# Reading the interface of a minibinder against a DUF4274 domain

The starting design is a 77-residue helical minibinder that lays its third helix across the target, a DUF4274 domain-containing protein from Bacteroidota.

Target sequence: MNPTVERIINQCNSKERLECVEKLDNEIDLYSLMENYNWDDGFEIPYTVVTHKKCDLGLALMLFWEFDEPQLYYENPQSEWLYSKYETKSEIKFKIEFCEQLINGIRNGEFKKGANEYDTGFFGEHLYFGDERKTKIRKLKTKRALEKYEEKFLKPCLAEK

Starting design: MSEEEEKDAAREIARGLILAALDELIALSEGDPEMYADALATKAEIEAVYASDLPLSSKVNQGKRRVKALKRRYLEP

Predicted structure:
């Protein structure tokens, strides 16, 4: 984790943190930030990231699949599991806006493929060359996931040949 | 009980659930060397996170994320 990301995570107050995140200028640092972000600190930073010009498709897919809130929102925007009695109106607003921007961005193809890769665990059976068991499992998982999720959320974002 | 005390109590329960889920994944990895290696590496990462100076909330966040990614890769959603 580079010193800029470490400072954002560990040292900045909330005002400084937002400004520093806006100034990040590469896709890898943005991914590293979110990999290390404590989501109990709220959704203003995640919203800033998902609207950031360096938020690529790999980061968007990581945000969707590795955190609960986008998946809960995708299934039911009114799910009681999205909200805590300790959250303010502003925190809830940023959570909703983050989930909407992320989901619509993936759905509408708004995130470009960039330096960040992300293997969703679906499709891409060629990744398991010669392993018949893993190929079958991945096909089954993909078939079941397609009953619930749109294809653009399932396709891995990986480097081409 | 204060707000932070309630949150910390829930975080201690979550720690136990994270570790239990991870041990279950290791057990389920029988006959799958790739899954076994990933589960052991994930366990080592989570143990390092819990040994760090991070706030308990950050430790729980990172532990949950890693277990969820491991489950999604190797188990059905």
């Amino acid at each position: 984790m580079n010193p800029t990301v470490e400072r954002i995570i560990n040292q900045c107050n909330s005002k400084e943190r937002l400004e520093c995140v806006e100034k990040l200028d590469n896709e890898i640092d943005l991914y590293s930030l979110m990999e290390n972000y404590n989501w109990d600190d709220g959704f203003e930073i995640p919203y800033t990231v998902v609207t950031h010009k360096k938020c690529d498709l790999g980061l968007a897919l990581m945000l969707f699949w590795e955190f609960d809130e986008p998946q809960l929102y995708y299934e039911n925007p009114q799910s009681e599991w999205l909200y805590s009695k300790y959250e303010t109106k502003s925190e809830i607003k940023f959570k909703i806006e983050f989930c909407e921007q992320l989901i619509n961005g993936i759905r509408n193809g708004e995130f470009k493929k960039g330096a960040n890769e992300y293997d969703t665990g679906f499709f891409g059976e060629h990744l398991y060359f010669g392993d018949e068991r893993k190929t079958k499992i991945r096909k089954l998982k993909t078939k079941r996931a397609l009953e619930k999720y749109e294809e653009k959320f399932l396709k891995p974002c990986l480097a081409e040949k | 009980m204060s707000e932070e005390e309630e949150k910390d109590a829930a975080r201690e329960i979550a720690r136990g659930l994270i570790l239990a889920a991870l041990d279950e994944l290791i057990a389920l990895s029988e006959g799958d060397p790739e899954m076994y290696a990933d589960a052991l590496a994930t366990k080592a990462e989570i143990e390092a996170v819990y040994a760090s100076d991070l706030p308990l909330s950050s430790k729980v966040n990172q532990g949950k994320r890693r277990v969820k990614a491991l489950k999604r890769r190797y188990l059905e959603p």

Along that helix, the binder's S57, S58 and N61 meet target N38, W39 and D40; R65 and K68 meet target E66, F67 and D68; and R72 reaches target W65, Y118 and T120. Elsewhere, binder R11 pairs with target D40, and binder D32 and E34 with target R133 and K134.

All structures and effects on binding here are computed, not measured, and reflect a prediction model's assessment of the interface. Each design mutates the best so far, the incumbent. Residues belong to the binder unless marked as the target's.

## Design 1: E34S+R72F

E34, in helix 2, forms a salt bridge with target K134. R72 packs against target W65 and hydrogen-bonds to target Y118 and the T120 backbone.

The pair is predicted to be deleterious, and the model cannot place the binder confidently. Serine lacks the charge and phenylalanine the hydrogen-bond donors, so either could be responsible.

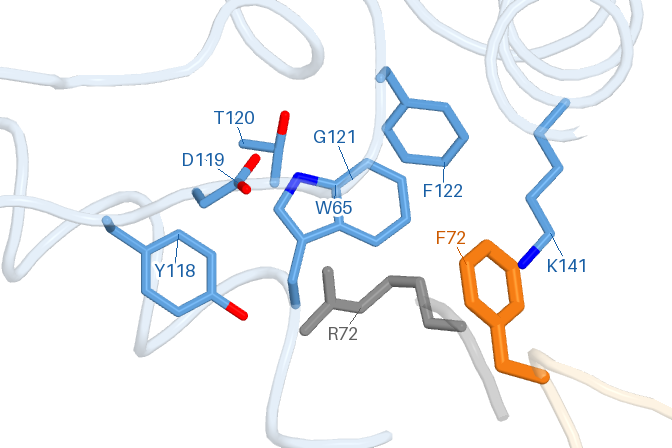
R72F near target W65, Y118 and T120, with the old side chain gray, the new one orange and target residues blue. Each close-up shows one of several predicted models, with close polar atoms joined by dashes; a bond that most other predictions lack is treated as absent in the text.

## Design 2: K68R+Y74D

In helix 3, K68 pairs with target D68 and hydrogen-bonds to the target's F67 backbone, while Y74 grazes target K141.

By the model, this design is less likely to bind, and its placement is uncertain. Arginine keeps the charge in a bulkier shape, and aspartate supports helices poorly; their effects cannot be separated.

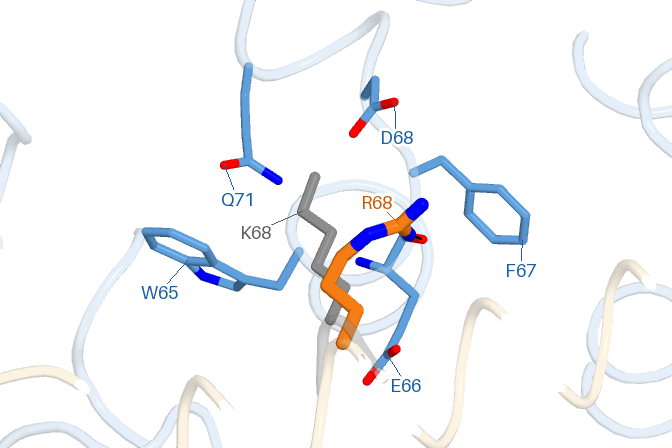
K68R beside target F67 and D68.

## Design 3: L54Y

L54, in the loop before helix 3, only brushes target N10.

Tyrosine is predicted to be deleterious, leaving no reliable pose. So slight a contact does not explain the loss, though the loop may accommodate a large ring poorly.

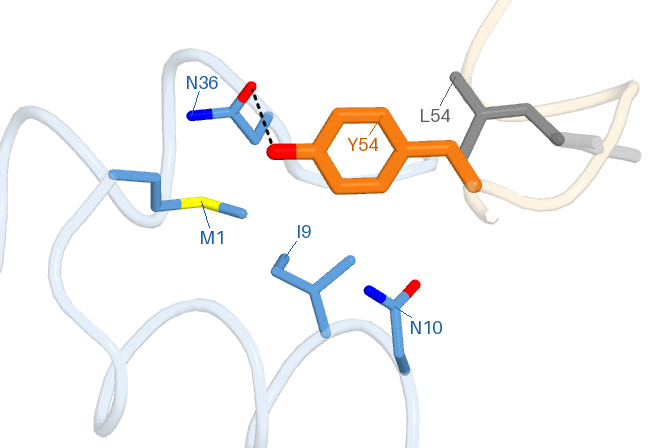
L54Y near target I9, N10 and N36.

## Design 4: N61Q

N61, in helix 3, hydrogen-bonds to target N38 and the W39 backbone, and packs against that tryptophan.

The mutation is predicted to be beneficial and gives a new incumbent. Glutamine keeps those contacts and adds a hydrogen bond to target D40, probably because the extra methylene extends the amide's reach. R72 also gains a bond to the target's W65 backbone, while S57 stops packing on target D40.

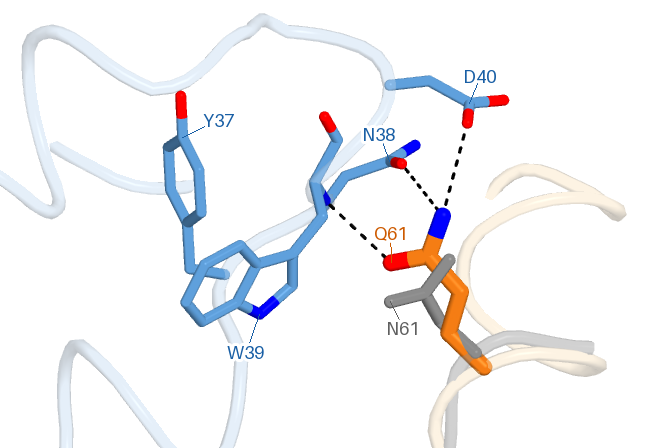
N61Q beside target N38, W39 and D40.

## Design 5: R11M+E76L

R11, in helix 1, forms a salt bridge with target D40. E76, in the C-terminal tail, now lies just within reach of target K141.

The model finds this design much less likely to bind and offers no dependable pose. Losing the salt bridge is a plausible cause, but the mutations are confounded.

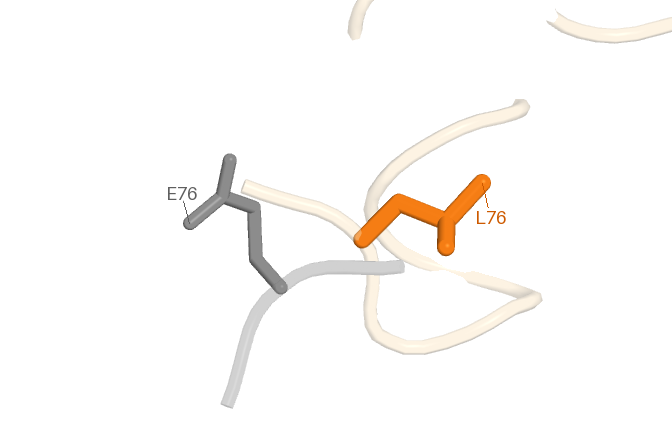
E76L laid onto the earlier design's pose, with no target residue close enough to draw.

## Design 6: K68I+E76I

Isoleucine replaces both K68, partner of target D68 and the F67 backbone, and E76, marginally in contact with target K141.

The predicted effect is strongly deleterious, with no convincing placement. Isoleucine can make neither of the lysine's polar contacts, which may account for it, although E76I could contribute.

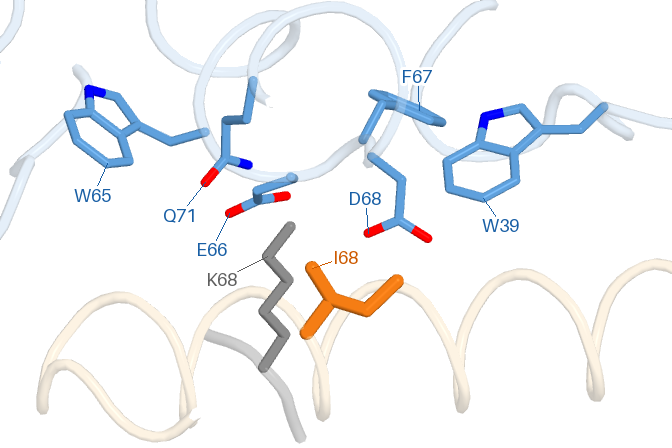
K68I near target F67 and D68.

## Design 7: Q61L

Q61 hydrogen-bonds to target N38, D40 and the W39 backbone, and rests against W39's side chain.

Leucine makes binding far less likely, by the model, and the pose becomes uncertain. It is similar in size but cannot form side-chain hydrogen bonds, suggesting that packing alone is insufficient here.

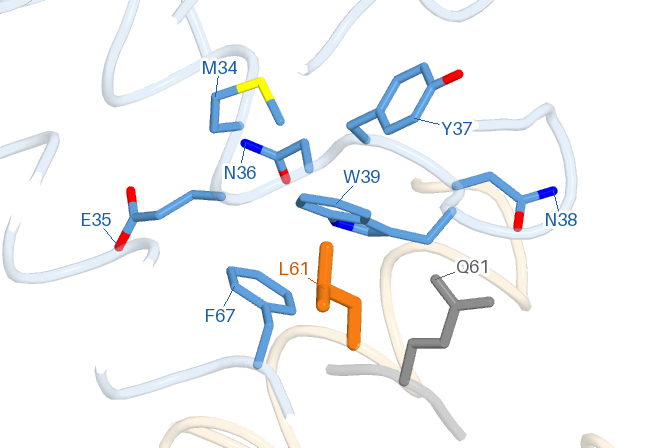
Q61L near target N38, W39 and F67.

## Design 8: Y74H

Y74, at the end of helix 3, has only its glancing contact with target K141.

Histidine is predicted to be beneficial, and this design becomes the incumbent. H74 lightly touches target K134, I137 and K141; D32 gains packing on target K134, and R73 loses a backbone hydrogen bond to target K141. The smaller ring may let this end settle better, but the contacts give no clear explanation.

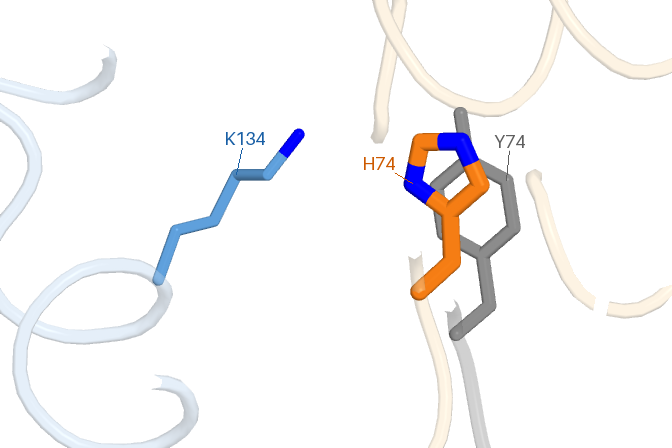
Y74H beside target K134.

## Design 9: D32Q+R65I

D32, in the loop before helix 2, pairs with target R133 and K134. R65, in helix 3, packs on target E66 and F67 and forms a salt bridge with the glutamate.

Together the mutations are predicted to be highly deleterious, and no trustworthy pose emerges. Each removes a charge that complements the target, so either may matter.

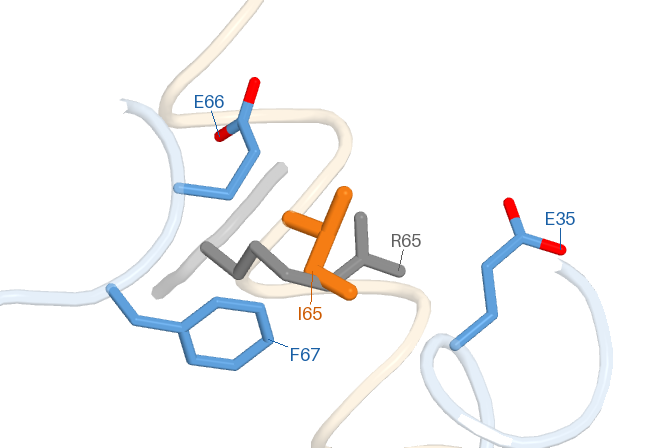
R65I near target E35, E66 and F67.

## Design 10: Q61R

Arginine replaces the Q61 amide that links target N38, D40 and the W39 backbone.

This design is much less likely to bind, by the model, which cannot settle on a placement. Although arginine could in principle pair with target D40, it is probably too long for the site, and it cannot accept hydrogen bonds as an amide does.

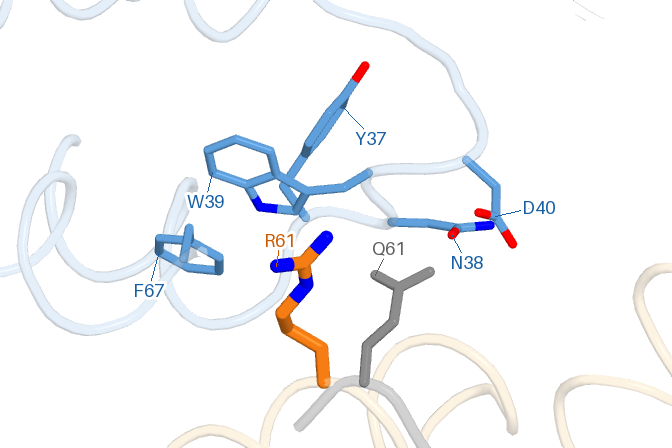
Q61R near target N38, W39 and D40.

## Design 11: R73D

R73, late in helix 3, sits loosely beside target D119, G121, Y128, R138 and K141.

The charge reversal is predicted to be severely deleterious, leaving the pose unresolved. Such light contacts hardly explain this; repulsion from target D119 or a weakened helix are possibilities.

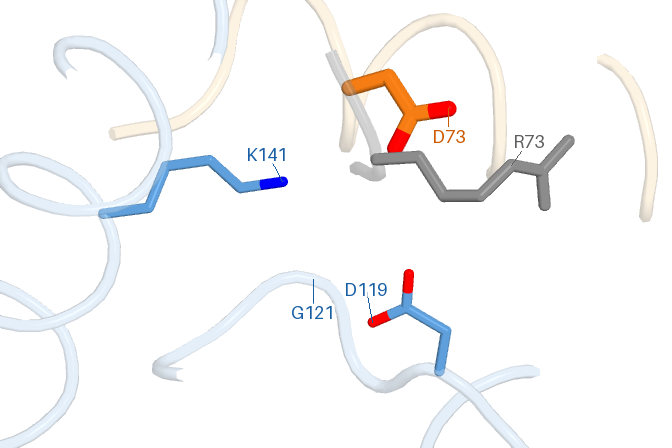
R73D near target D119, G121 and K141.

## Design 12: E34D+Q61H

E34 packs on target Y128 and pairs with target K134, while Q61 holds its hydrogen bonds to target N38, D40 and the W39 backbone.

By the model, binding becomes far less likely. D34 keeps the salt bridge but lies near the like charge of target D131. H61 packs on target W39 and F67 and bonds to the target's Y37 backbone, giving up all of the glutamine's hydrogen bonds. Either change could be costly.

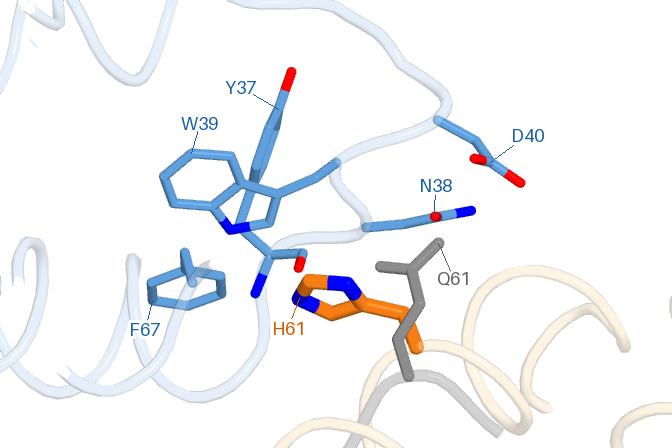
Q61H among target Y37, N38, W39, D40 and F67.

## Design 13: E34D+Q62N

E34 again starts against target Y128 and K134. Q62, in helix 3, skims target E35 and N36.

This combination is predicted to be beneficial and takes over as incumbent. N62 hydrogen-bonds to the target's E35 backbone. D34 packs on target Y128 but loses its salt bridge and sits near target D131. Meanwhile H74 bonds to target K134, L54 packs on target N36, and Q61 stops packing on target W39.

Neither mutation can take sole credit. Since E34D is tolerated here, Q61H looks the likelier liability in design 12.

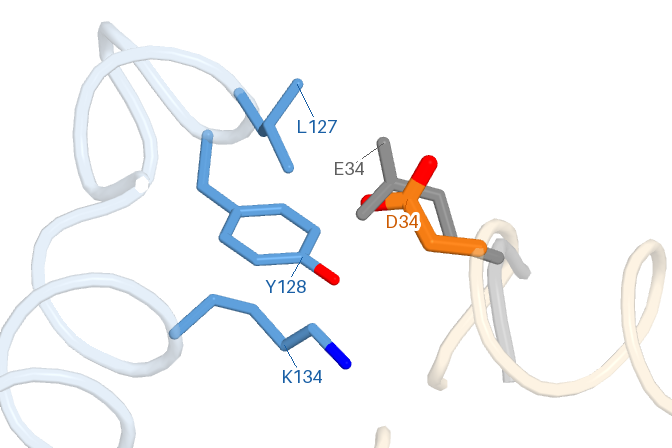
E34D near target L127, Y128 and K134.

## Design 14: R65K+E76K

R65 now bonds to the target's E35 backbone as well as engaging target E66 and F67. E76 forms a salt bridge with target R144.

The model rates the pair as strongly deleterious and gives no secure pose. Lysine at 65 has fewer hydrogen-bond donors, and at 76 it would face a positive patch; either could hurt.

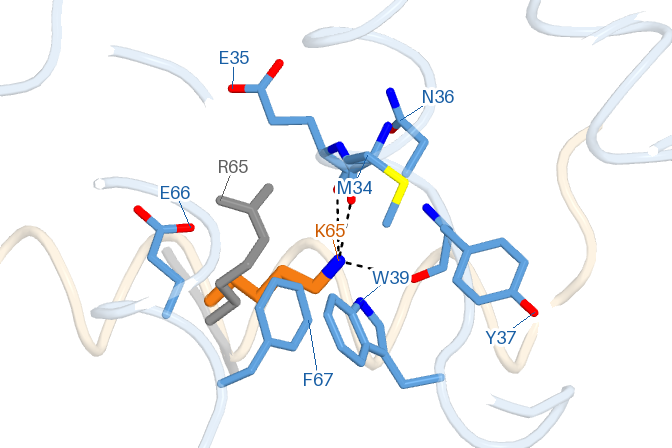
R65K near target E35, E66 and F67.

## Design 15: E76L

This time E76, the tail's partner for target R144, changes alone.

The mutation is predicted to be neutral, so the incumbent stays. L76 packs on target I137, L140 and K141, apparently trading a salt bridge for hydrophobic contact of similar worth. This points toward R11M in design 5, although the background differs.

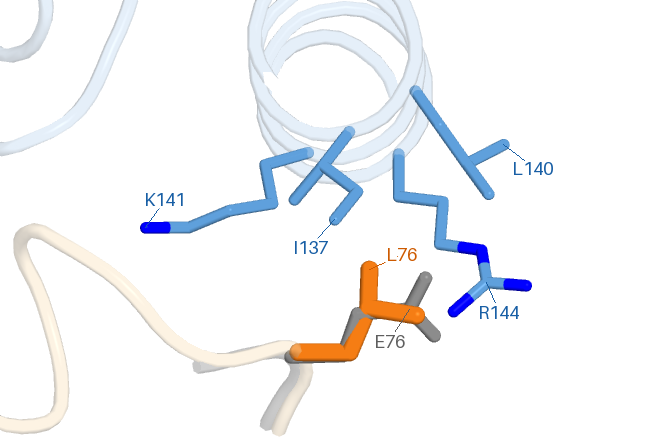
E76L beside target I137, L140, K141 and R144.

## Design 16: P55T+E76L

P55, in the loop before helix 3, grazes target I9 and N10, and E76 still pairs with target R144.

The design is more likely to bind, by the model, and becomes the incumbent. L76 packs as in design 15, T55 brushes target N38, and S57 gains a hydrogen bond to target D40, while L75 loses a backbone bond to target K141. Because E76L alone is neutral, the gain appears to need P55T, perhaps because removing proline lets the loop adjust.

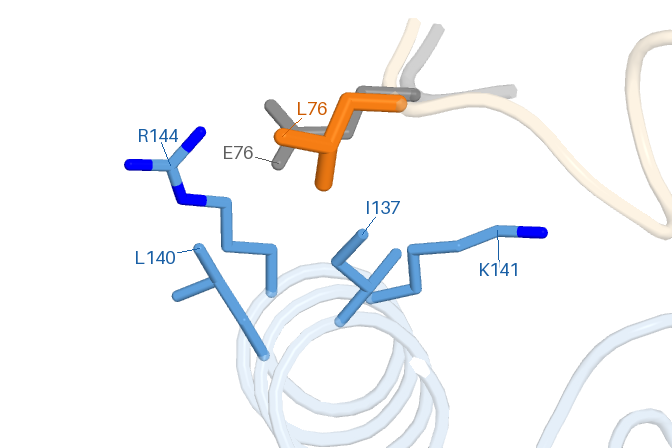
E76L, in the design with P55T, near target I137, L140 and K141.

## Design 17: R65K

R65, which engages target E66, F67 and the E35 backbone, is the only residue changed.

Lysine is predicted to be highly deleterious, with no credible placement. Positive charge therefore seems insufficient: arginine's flat guanidinium can probably pack and bond to several partners at once. This mutation could by itself explain design 14.

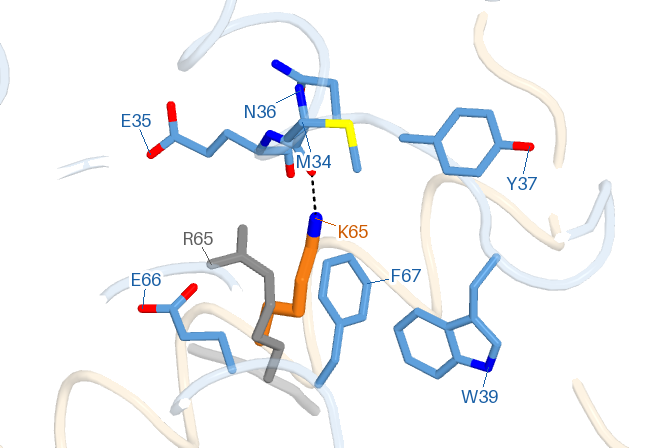
R65K alone, near target E35, E66 and F67.

## Design 18: L54Q

Loop residue L54 now packs against target N36.

Glutamine leaves the design much less likely to bind, by the model. Q54 only skims target M1, N10 and N36, and H74 loses its bond to target K134, despite added packing by S58, Q61 and R65. Since tyrosine also fares poorly, the loop may need a compact aliphatic side chain.

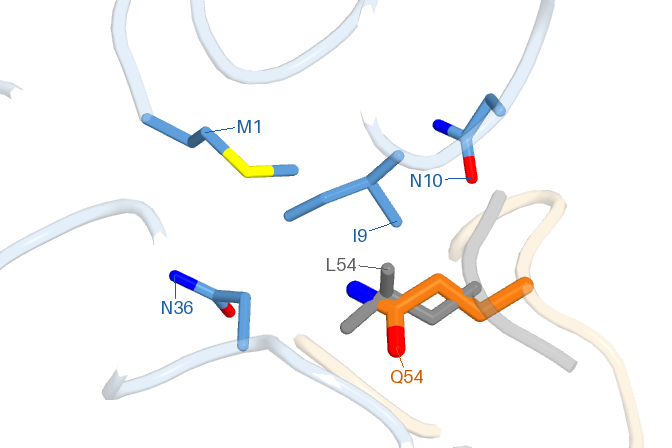
L54Q near target M1, N10 and N36.

## The final design

The best is design 16, which carries E34D+P55T+N61Q+Q62N+Y74H+E76L. By the model, it is far more likely to bind than the start, and its interface is predicted with confidence.

Final sequence: MSEEEEKDAAREIARGLILAALDELIALSEGDPDMYADALATKAEIEAVYASDLTLSSKVQNGKRRVKALKRRHLLP

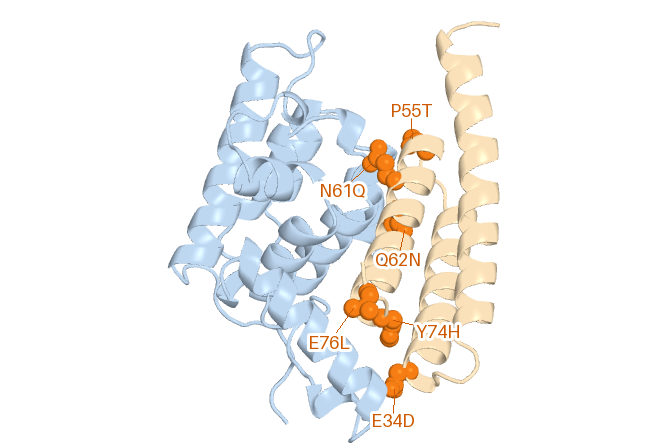
The final complex, with the target pale blue, the binder pale orange and side chains that differ from the start as orange spheres.

## What this target wants

The predictions favor a largely polar third helix with closely fitted side chains. The clearest preferences are glutamine at 61, for target N38, D40 and the W39 backbone, and arginine at 65, for target E66, F67 and the E35 backbone. They also favor leucine at 54, R73 beside target D119, and histidine at 74 beside target K134.

Other preferences rest on paired mutations and are less certain: R11 for target D40, D32 for target K134, K68 for target D68, R72 for target W65 and Y118, threonine at 55, and D34 together with N62. Position 76 accepts either glutamate for target R144 or leucine for target I137 and L140.

The predictions argue against leucine, arginine and probably histidine at 61, lysine at 65, aspartate at 73, and tyrosine or glutamine at 54. Across this interface, matching charge appears insufficient unless reach and hydrogen-bond geometry match too.